# Reshaping a nanobody against a bacterial protein-tyrosine-phosphatase

The starting design was a nanobody (VHH) that could not be placed with confidence on its target, a bacterial protein-tyrosine-phosphatase.

Starting design: EVQLVESGGGVVQPGRSLRLSCAASGFSISIYLIHWVRQAPGKGLEWIGNILHRSSTYYNPSLKSLVTISRDDSTNTLYLQMNSLRAEDTAIYYCARGAGSRRRGRRGSYDSWGKGTLVTVSS

Target: MKILMVCLGNICRSPLAEGIMKTKMPGNFVVDSAGTISMHEGEYPDKRAIKTAANHNIDISKQRSRPITRKDFETFDKIYCMDIDVLQDVVSKTRYEEERQKVSLFLEVLGDHENAEVPDPYWGDMSDFEKVFQLLDRGCDAIKNQISQS

Folding the sequences together gives this model.
Amino acid sequence: MKILMVCLGNICRSPLAEGIMKTKMPGNFVVDSAGTISMHEGEYPDKRAIKTAANHNIDISKQRSRPITRKDFETFDKIYCMDIDVLQDVVSKTRYEEERQKVSLFLEVLGDHENAEVPDPYWGDMSDFEKVFQLLDRGCDAIKNQISQS
Amino acid sequence: EVQLVESGGGVVQPGRSLRLSCAASGFSISIYLIHWVRQAPGKGLEWIGNILHRSSTYYNPSLKSLVTISRDDSTNTLYLQMNSLRAEDTAIYYCARGAGSRRRGRRGSYDSWGKGTLVTVSS
Repeated sequence: MKILMVCLGNICRSPLAEGIMKTKMPGNFVVDSAGTISMHEGEYPDKRAIKTAANHNIDISKQRSRPITRKDFETFDKIYCMDIDVLQDVVSKTRYEEERQKVSLFLEVLGDHENAEVPDPYWGDMSDFEKVFQLLDRGCDAIKNQISQS
Repeated sequence: EVQLVESGGGVVQPGRSLRLSCAASGFSISIYLIHWVRQAPGKGLEWIGNILHRSSTYYNPSLKSLVTISRDDSTNTLYLQMNSLRAEDTAIYYCARGAGSRRRGRRGSYDSWGKGTLVTVSS
């Protein structure tokens, strides 16, 4: 199974989600990340995201930001969007129902909780990055459980 | 032609309930993110909630207990159920189709709008 994590810039939320999910899935799973904008293409993750992951023994420092492409809808089986604005953008790039059915909101797997969006920590501090890490970790556990039950 | 038409507004007493409708044409509401937003007199746009392409609903936390969004794909119609209405719920209510990675509290976040339906909560 191939999983894509998507946020706006692919430097904060989706690199963390990719790194976390890789630690939870068997080696035959492919996990990658992308952004809805190309502003940061080719850049490494935000230094604060790298530090936060490293504090949890996860190395994301070699990832490179890239925009989502049409090919990604063929390649990946599941595409998880960090917030509703990202979701709208990704859905707008789909052409077929089978592509749209691959796309969902990342925290939707947690059910009817009050906040279904992963906040963007870019304008925050290290405590905001840690909160985002914890939320992504819970979401990735739920995704793992959902996949193992199907 | 993409078109959204709201209806069901009017004058209602405090504490009562009201259901608004949004009839869509020119596209299927099942494949777009559709939102309810409102604008009270002298205020900015307030996002109420949405229904996603896969039918999950999400709400403004301050309004979650008061509203329910649903849709009927066979009639291509979106609904907003509002309960326990208060004077501060007086506003023009719009349904709007989402447009890319824009913020939900801005008019530019939507590529299609209805003309709105006025709800007045008054004794």

All structures and effects on binding here were computed, so they are plausible estimates rather than measurements. Numbering runs sequentially along each chain, not by an antibody scheme. Residues belong to the binder unless marked as the target's, and the parent is the best design so far.

## 1. R54D and G100M

R54D in CDR2 and G100M in CDR3 were predicted to be harmful. They reversed a charge and enlarged a flexible glycine, but neither design had a reliable pose, so contacts offered no explanation. The starting design remained the parent.

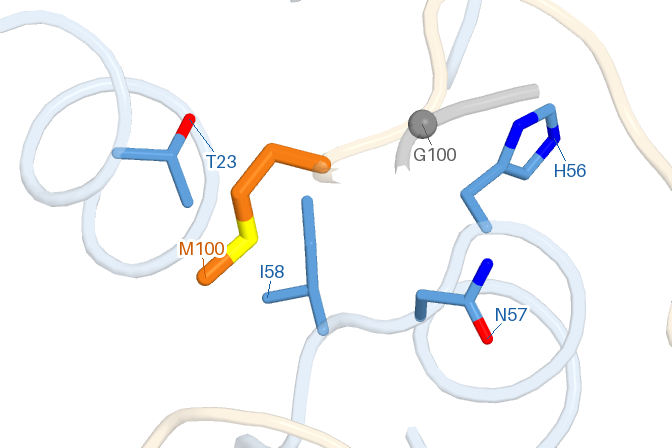
G100M, with the old binder laid onto the new pose, showing the old residue in gray, the new in orange and target T23, H56, N57 and I58 in blue. The close-ups each come from a single predicted structure, whose polar contacts are dashed; a bond that most other predictions lack is treated as absent in the text.

## 2. R54K and S109G

Together, R54K and S109G were predicted to be very helpful, and both were carried forward. The nanobody now had a defined pose. K54 hydrogen-bonded to target S104 and the backbone of target Q101 and V103, and rested against that glutamine. G109, in CDR3, made no lasting contact. Lysine's compact amine may suit this cluster of acceptors better than arginine's broad tip, though the replacements were not tested separately.

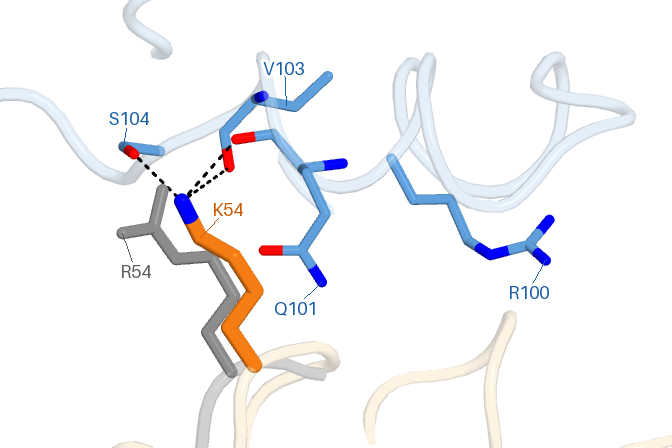
R54K beside target R100, Q101, V103 and S104.

## 3. L33V and S56T

The prediction for L33V in CDR1 with S56T in CDR2 was helpful, making this design the parent. L33 had touched target I84, L87 and Q88. The smaller valine packed only against target I84 but kept the backbone hydrogen bond to target Q88. T56 preserved serine's hydrogen bond to target E108 and added packing there, plausibly through its extra methyl group. H53 also gained contact with target V103.

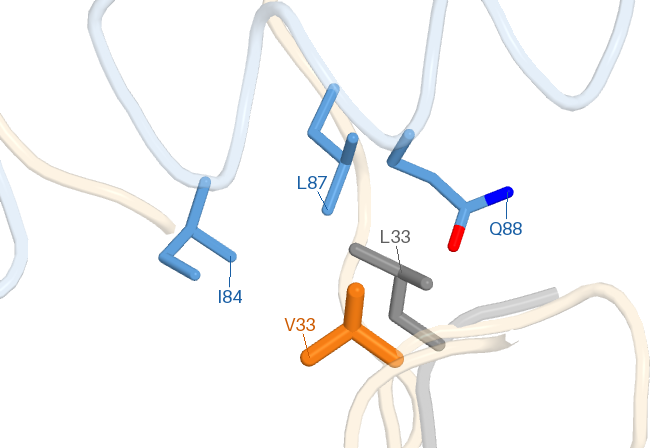
L33V with target I84, L87 and Q88.

## 4. V33L, S55D and T56S

Adding S55D while reverting through V33L and T56S was predicted to be harmful, so the parent stood. L33 lay against target L87 and Q88 instead of I84, and S56 kept its hydrogen bond to target E108 but lost the packing. Position 55 had no steady contact before or after. This agreed with design 3, although the added negative charge could also have mattered.

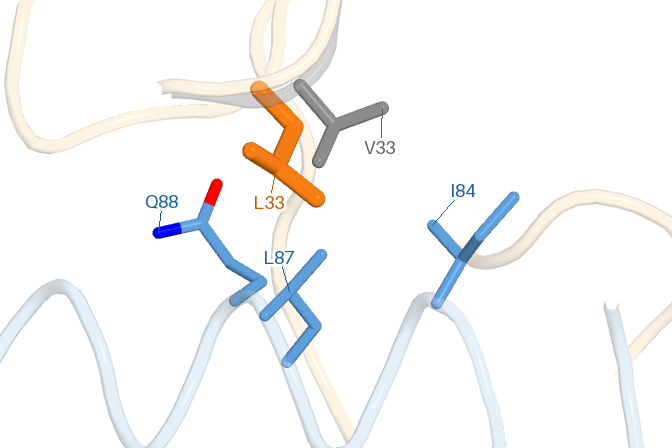
V33L near target I84, L87 and Q88.

## 5. H35S, Y58K and G100D

H35S, Y58K and G100D were predicted to be very harmful and were dropped. No dependable pose remained. In the parent, Y58 had covered target L105, H113 and A116, while H35 only grazed target I84 and G100 skirted target D85, Q88 and D89. Losing an aromatic face, or bringing an acid near the target's aspartates, could have been responsible.

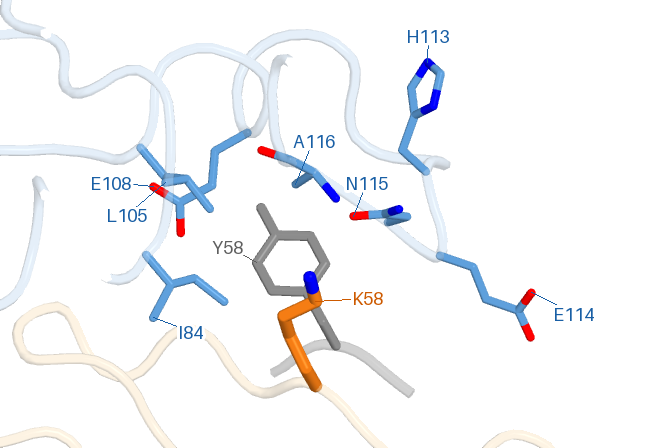
Y58K among target residues including L105, E108, H113 and A116.

## 6. Y32L and K54N

Pairing Y32L with K54N had a harmful predicted effect, and neither was kept. Leucine still leaned on target Q88, as tyrosine had. N54 hydrogen-bonded to target E108 in place of lysine's partners, target Q101, V103 and S104, perhaps because it lacked the reach. I31 also lost its backbone hydrogen bond to target Q88, and H53 its packing against target V103.

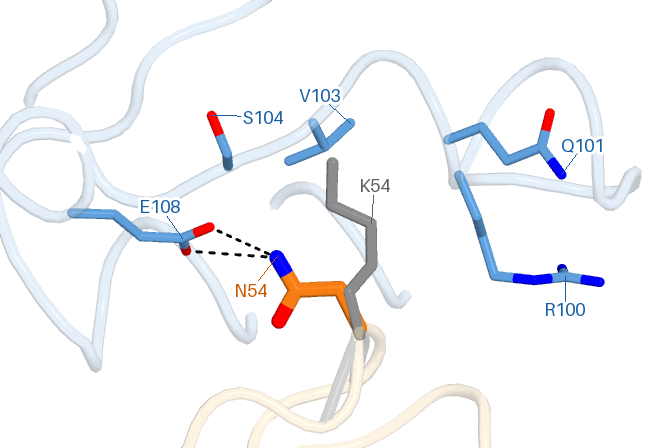
K54N with target R100, Q101, V103, S104 and E108.

## 7. N50E and L52I

The CDR2 replacements N50E and L52I were predicted to be strongly harmful and were discarded. The placement became uncertain. L52 had sat on a hydrophobic patch formed by target I84, L87 and L105, with N50 just brushing target I84. Isoleucine's branch near the backbone may have fitted poorly, or glutamate's charge may have been costly beside that nonpolar surface.

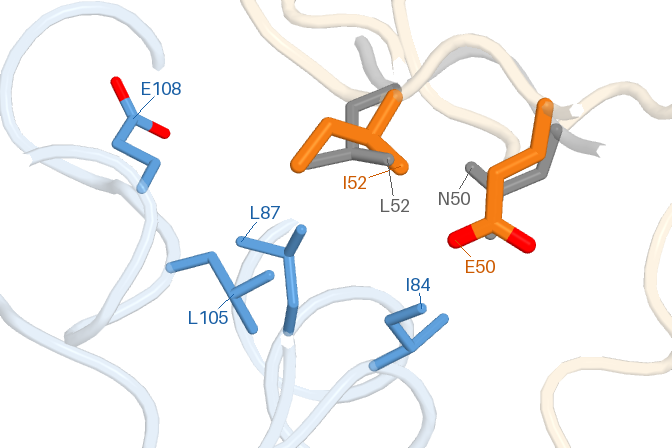
L52I and N50E near target I84, L87, L105 and E108.

## 8. I31F, V33T and Y58F

A design with I31F, V33T and Y58F came out as very harmful in prediction and was set aside. F31 retained isoleucine's contacts with target Q88 and R100. T33 still touched target I84 but lost the backbone hydrogen bond to target Q88. Lacking the hydroxyl, F58 stayed on target L105 and A116 but exchanged target H113 for E108, D112 and E114.

Elsewhere, R104 reached target Y122, while L52 left target I84, H53 stopped packing against target V103, and K64 lost its salt bridge to target E114. Such scattered changes suggested that the interface had shifted.

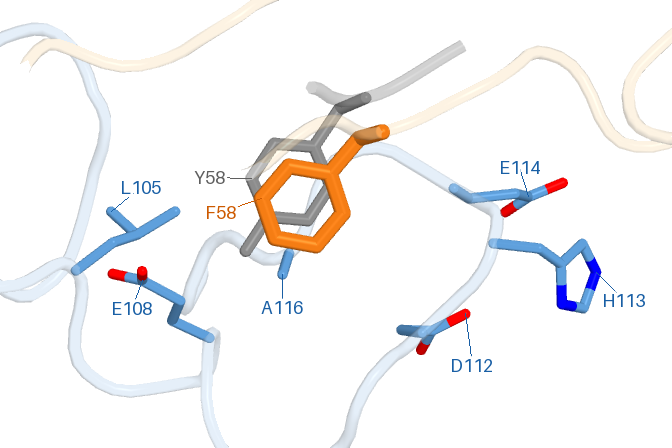
Y58F with target L105, E108, D112, H113, E114 and A116.

## 9. Y32Q and G109D

Y32Q with G109D was predicted to be very harmful, leaving the parent unchanged. Q32 scarcely reached target Q88, where the tyrosine ring had rested, and position 109 still had no stable contact. Backbone hydrogen bonds from I31 to target Q88 and S101 to target D89 disappeared, as did H53's packing with target V103. New V33 packing against target Q88 and an R102 backbone hydrogen bond to target D85 apparently did not compensate.

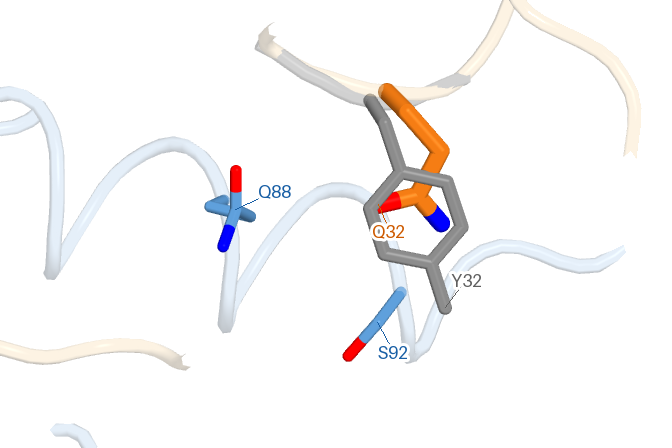
Y32Q beside target Q88 and S92.

## 10. Y32S, L52Y and T57L

The combination of Y32S, L52Y and T57L was predicted to be severely harmful and was not retained. It had no trustworthy pose. Serine removed the ring that had met target Q88, and tyrosine may have been too bulky for leucine's place on target I84, L87 and L105. T57 had hydrogen-bonded to target H113 through its backbone, so its side chain's role was less clear.

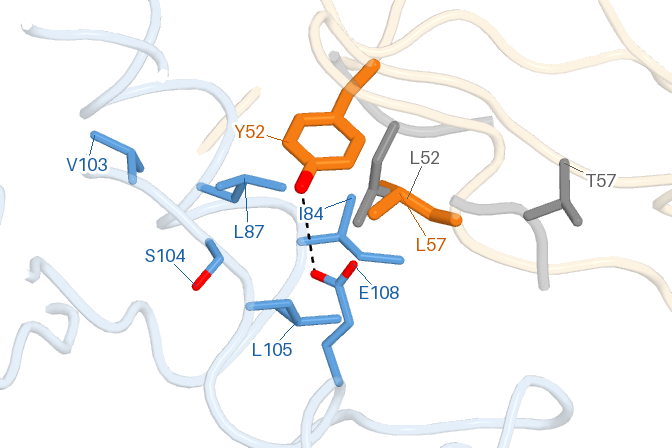
L52Y and T57L with target I84, L87, V103, S104, L105 and E108.

## 11. Y32W and N50Y

Y32W and N50Y were predicted to be harmless but brought no gain, so the parent stayed. W32 packed against target Q88 as tyrosine had, and Y50 settled onto target I84, which asparagine had only skimmed. Meanwhile V33 and L52 lost contact with target I84, and H53 lost its packing against target V103. The larger rings seemed to redistribute packing without improving it.

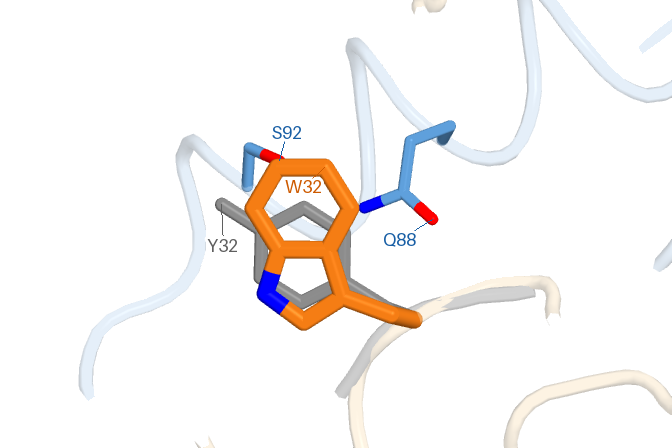
Y32W beside target Q88 and S92.

## 12. I34M, H35V and G98S

I34M and H35V in CDR1, with G98S in CDR3, were predicted to be helpful, and this design became the parent. S98 packed against target Q88, which glycine had hardly reached. Position 34 still lacked a steady contact, and V35 gave up histidine's faint touch on target I84. P61's packing and K64's salt bridge with target E114 were lost. The benefit could have come from serine's added surface or from better internal support for the loops.

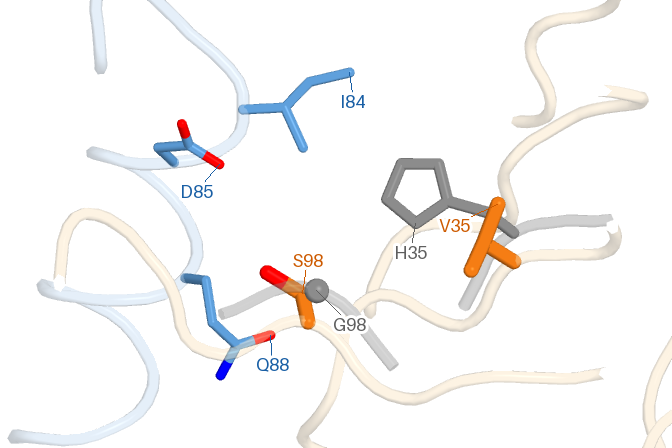
G98S and H35V near target I84, D85 and Q88.

## 13. G100Q and S101N

In CDR3, G100Q and S101N were predicted to be harmful and were not adopted. Q100 lay against target Q88 and S92, replacing glycine's glancing contacts, and R107 gained a salt bridge to target E117. However, N101 lost the backbone and side-chain hydrogen bonds that serine had made to target D89. That anchor may have been worth more than the new contacts.

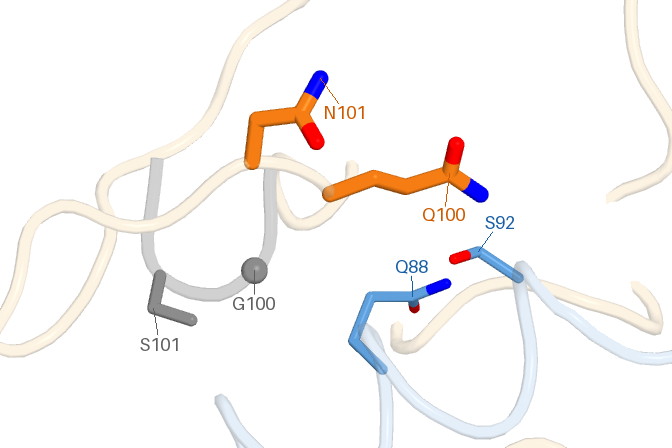
S101N and G100Q near target Q88 and S92, with the old binder laid onto the new pose.

## 14. K54P and Y58P

Introducing K54P and Y58P was predicted to be very harmful, and the parent was kept. The design could not be placed reliably. Proline could supply neither lysine's hydrogen bonds to target Q101, V103 and S104 nor tyrosine's broad face against target L105 and A116. It may also have distorted the CDR2 backbone.

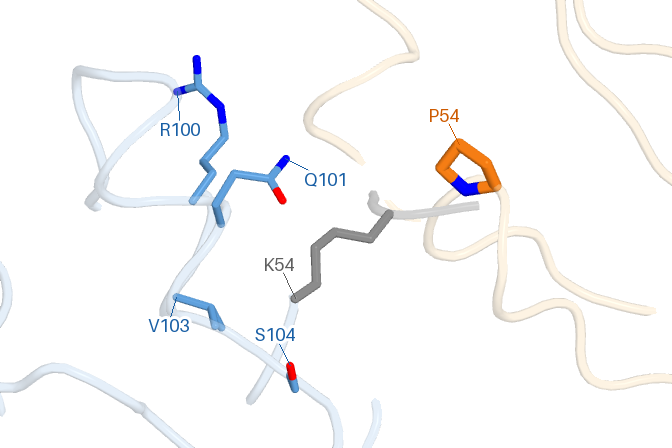
K54P near target R100, Q101, V103 and S104, with the variant laid onto the earlier design's pose.

## 15. Y32W, V33P and S98T

For Y32W, V33P and S98T, the predicted effect was strongly harmful, and none went forward. The defined pose was lost. Each position had contacted target Q88. Tryptophan had been tolerated in design 11, pointing tentatively to the other replacements: proline lacks the backbone NH that V33 may have offered target Q88, and threonine could have crowded serine's space.

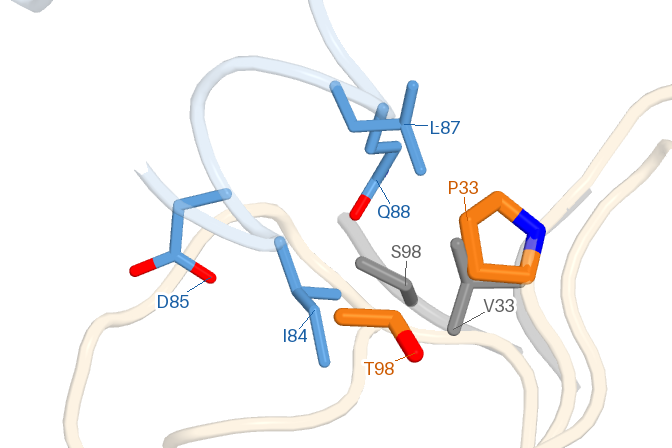
V33P and S98T with target I84, D85, L87 and Q88.

## 16. Y32H and H53Y

Y32H and H53Y were predicted to be very harmful and were rejected. H32 kept the packing against target Q88 and added a hydrogen bond. Like histidine, Y53 lay against target L87, V91, R100 and V103 and hydrogen-bonded to the backbone of target R100 and V103. K54 lost its bond to target S104, and S98 its packing with target Q88, but these modest changes did not explain so large a decline.

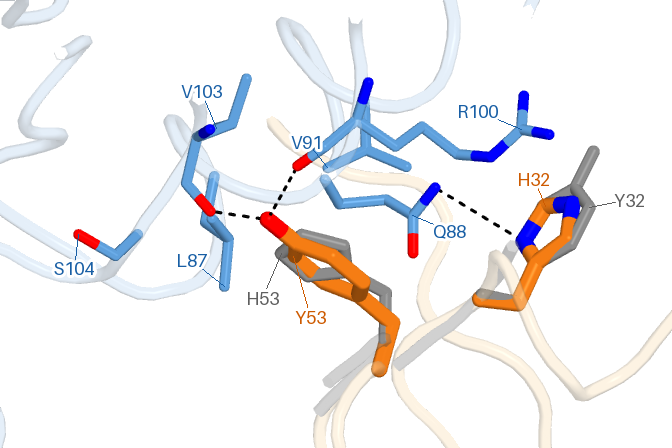
H53Y and Y32H among target L87, Q88, V91, R100, V103 and S104.

## 17. V33I, S55G and G109S

V33I, S55G and G109S were together predicted to be harmful, so the parent held. I33 kept valine's contacts and added packing against target L87 and Q88, while positions 55 and 109 remained without steady partners. The contacts did not account for the outcome. The pose survived the return of S109, suggesting that glycine there was not essential for placement.

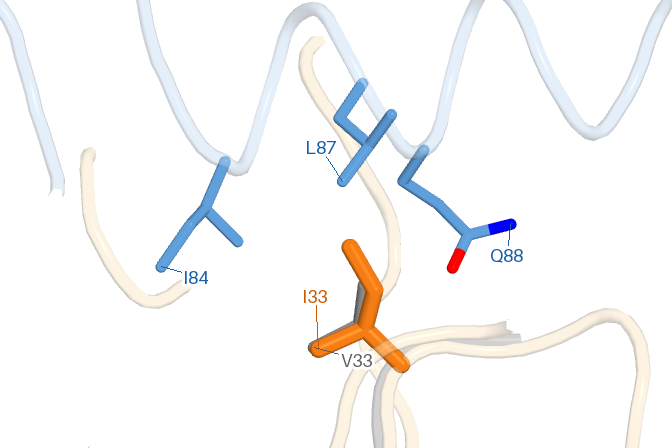
V33I beside target I84, L87 and Q88.

## 18. V33L, K54N and S98G

Combining V33L, K54N and S98G was predicted to be very harmful, and the design was dropped. No convincing pose emerged. The replacements enlarged the side chain facing target I84, removed the amine by target Q101, V103 and S104, and withdrew serine from target Q88. Each new residue had allowed a pose earlier, so their costs may have accumulated.

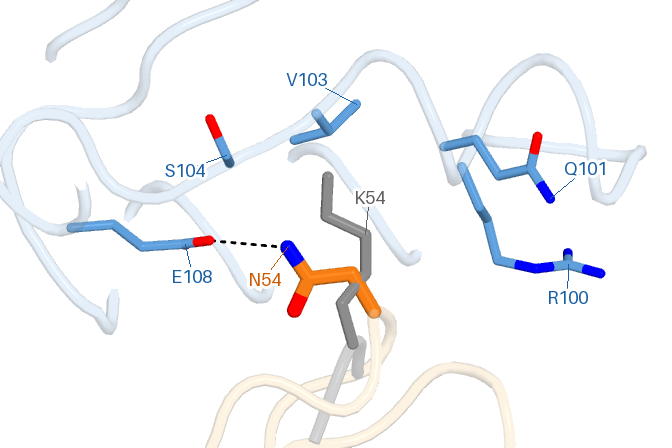
K54N near target R100, Q101, V103, S104 and E108.

## What the predictions favor

Design 12 was the best overall, carrying L33V, I34M, H35V, R54K, S56T, G98S and S109G. It was predicted to be far better than the start, with a confidently modelled interface.

Final design: EVQLVESGGGVVQPGRSLRLSCAASGFSISIYVMVWVRQAPGKGLEWIGNILHKSTTYYNPSLKSLVTISRDDSTNTLYLQMNSLRAEDTAIYYCARSAGSRRRGRRGGYDSWGKGTLVTVSS

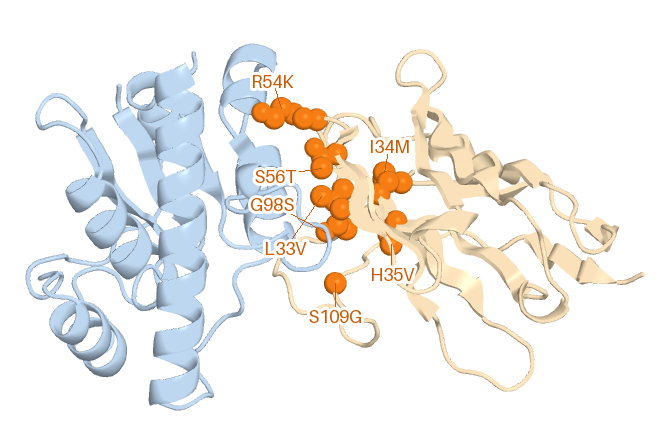
The final complex, with the target in pale blue, the binder in pale orange and side chains that differ from the start as orange spheres.

CDR2 carried much of the interface. The predictions favor leucine at 52 on target I84, L87 and L105, histidine at 53 against target L87, V91, R100 and V103, and lysine at 54 donating hydrogen bonds to target Q101, V103 and S104. Threonine at 56 offers target E108 both a hydroxyl and packing, while tyrosine at 58 covers target L105 and A116.

Around target Q88, they favor backbone hydrogen bonds from 31 and 33, a large aromatic ring at 32, compact valine at 33 and serine at 98, with S101 holding target D89 nearby.

Because replacements came in groups, these preferences remain inferences. The predictions argue against prolines at contacting positions, shortening K54, reshaping L52 or H53, and trading established hydrogen bonds for extra bulk.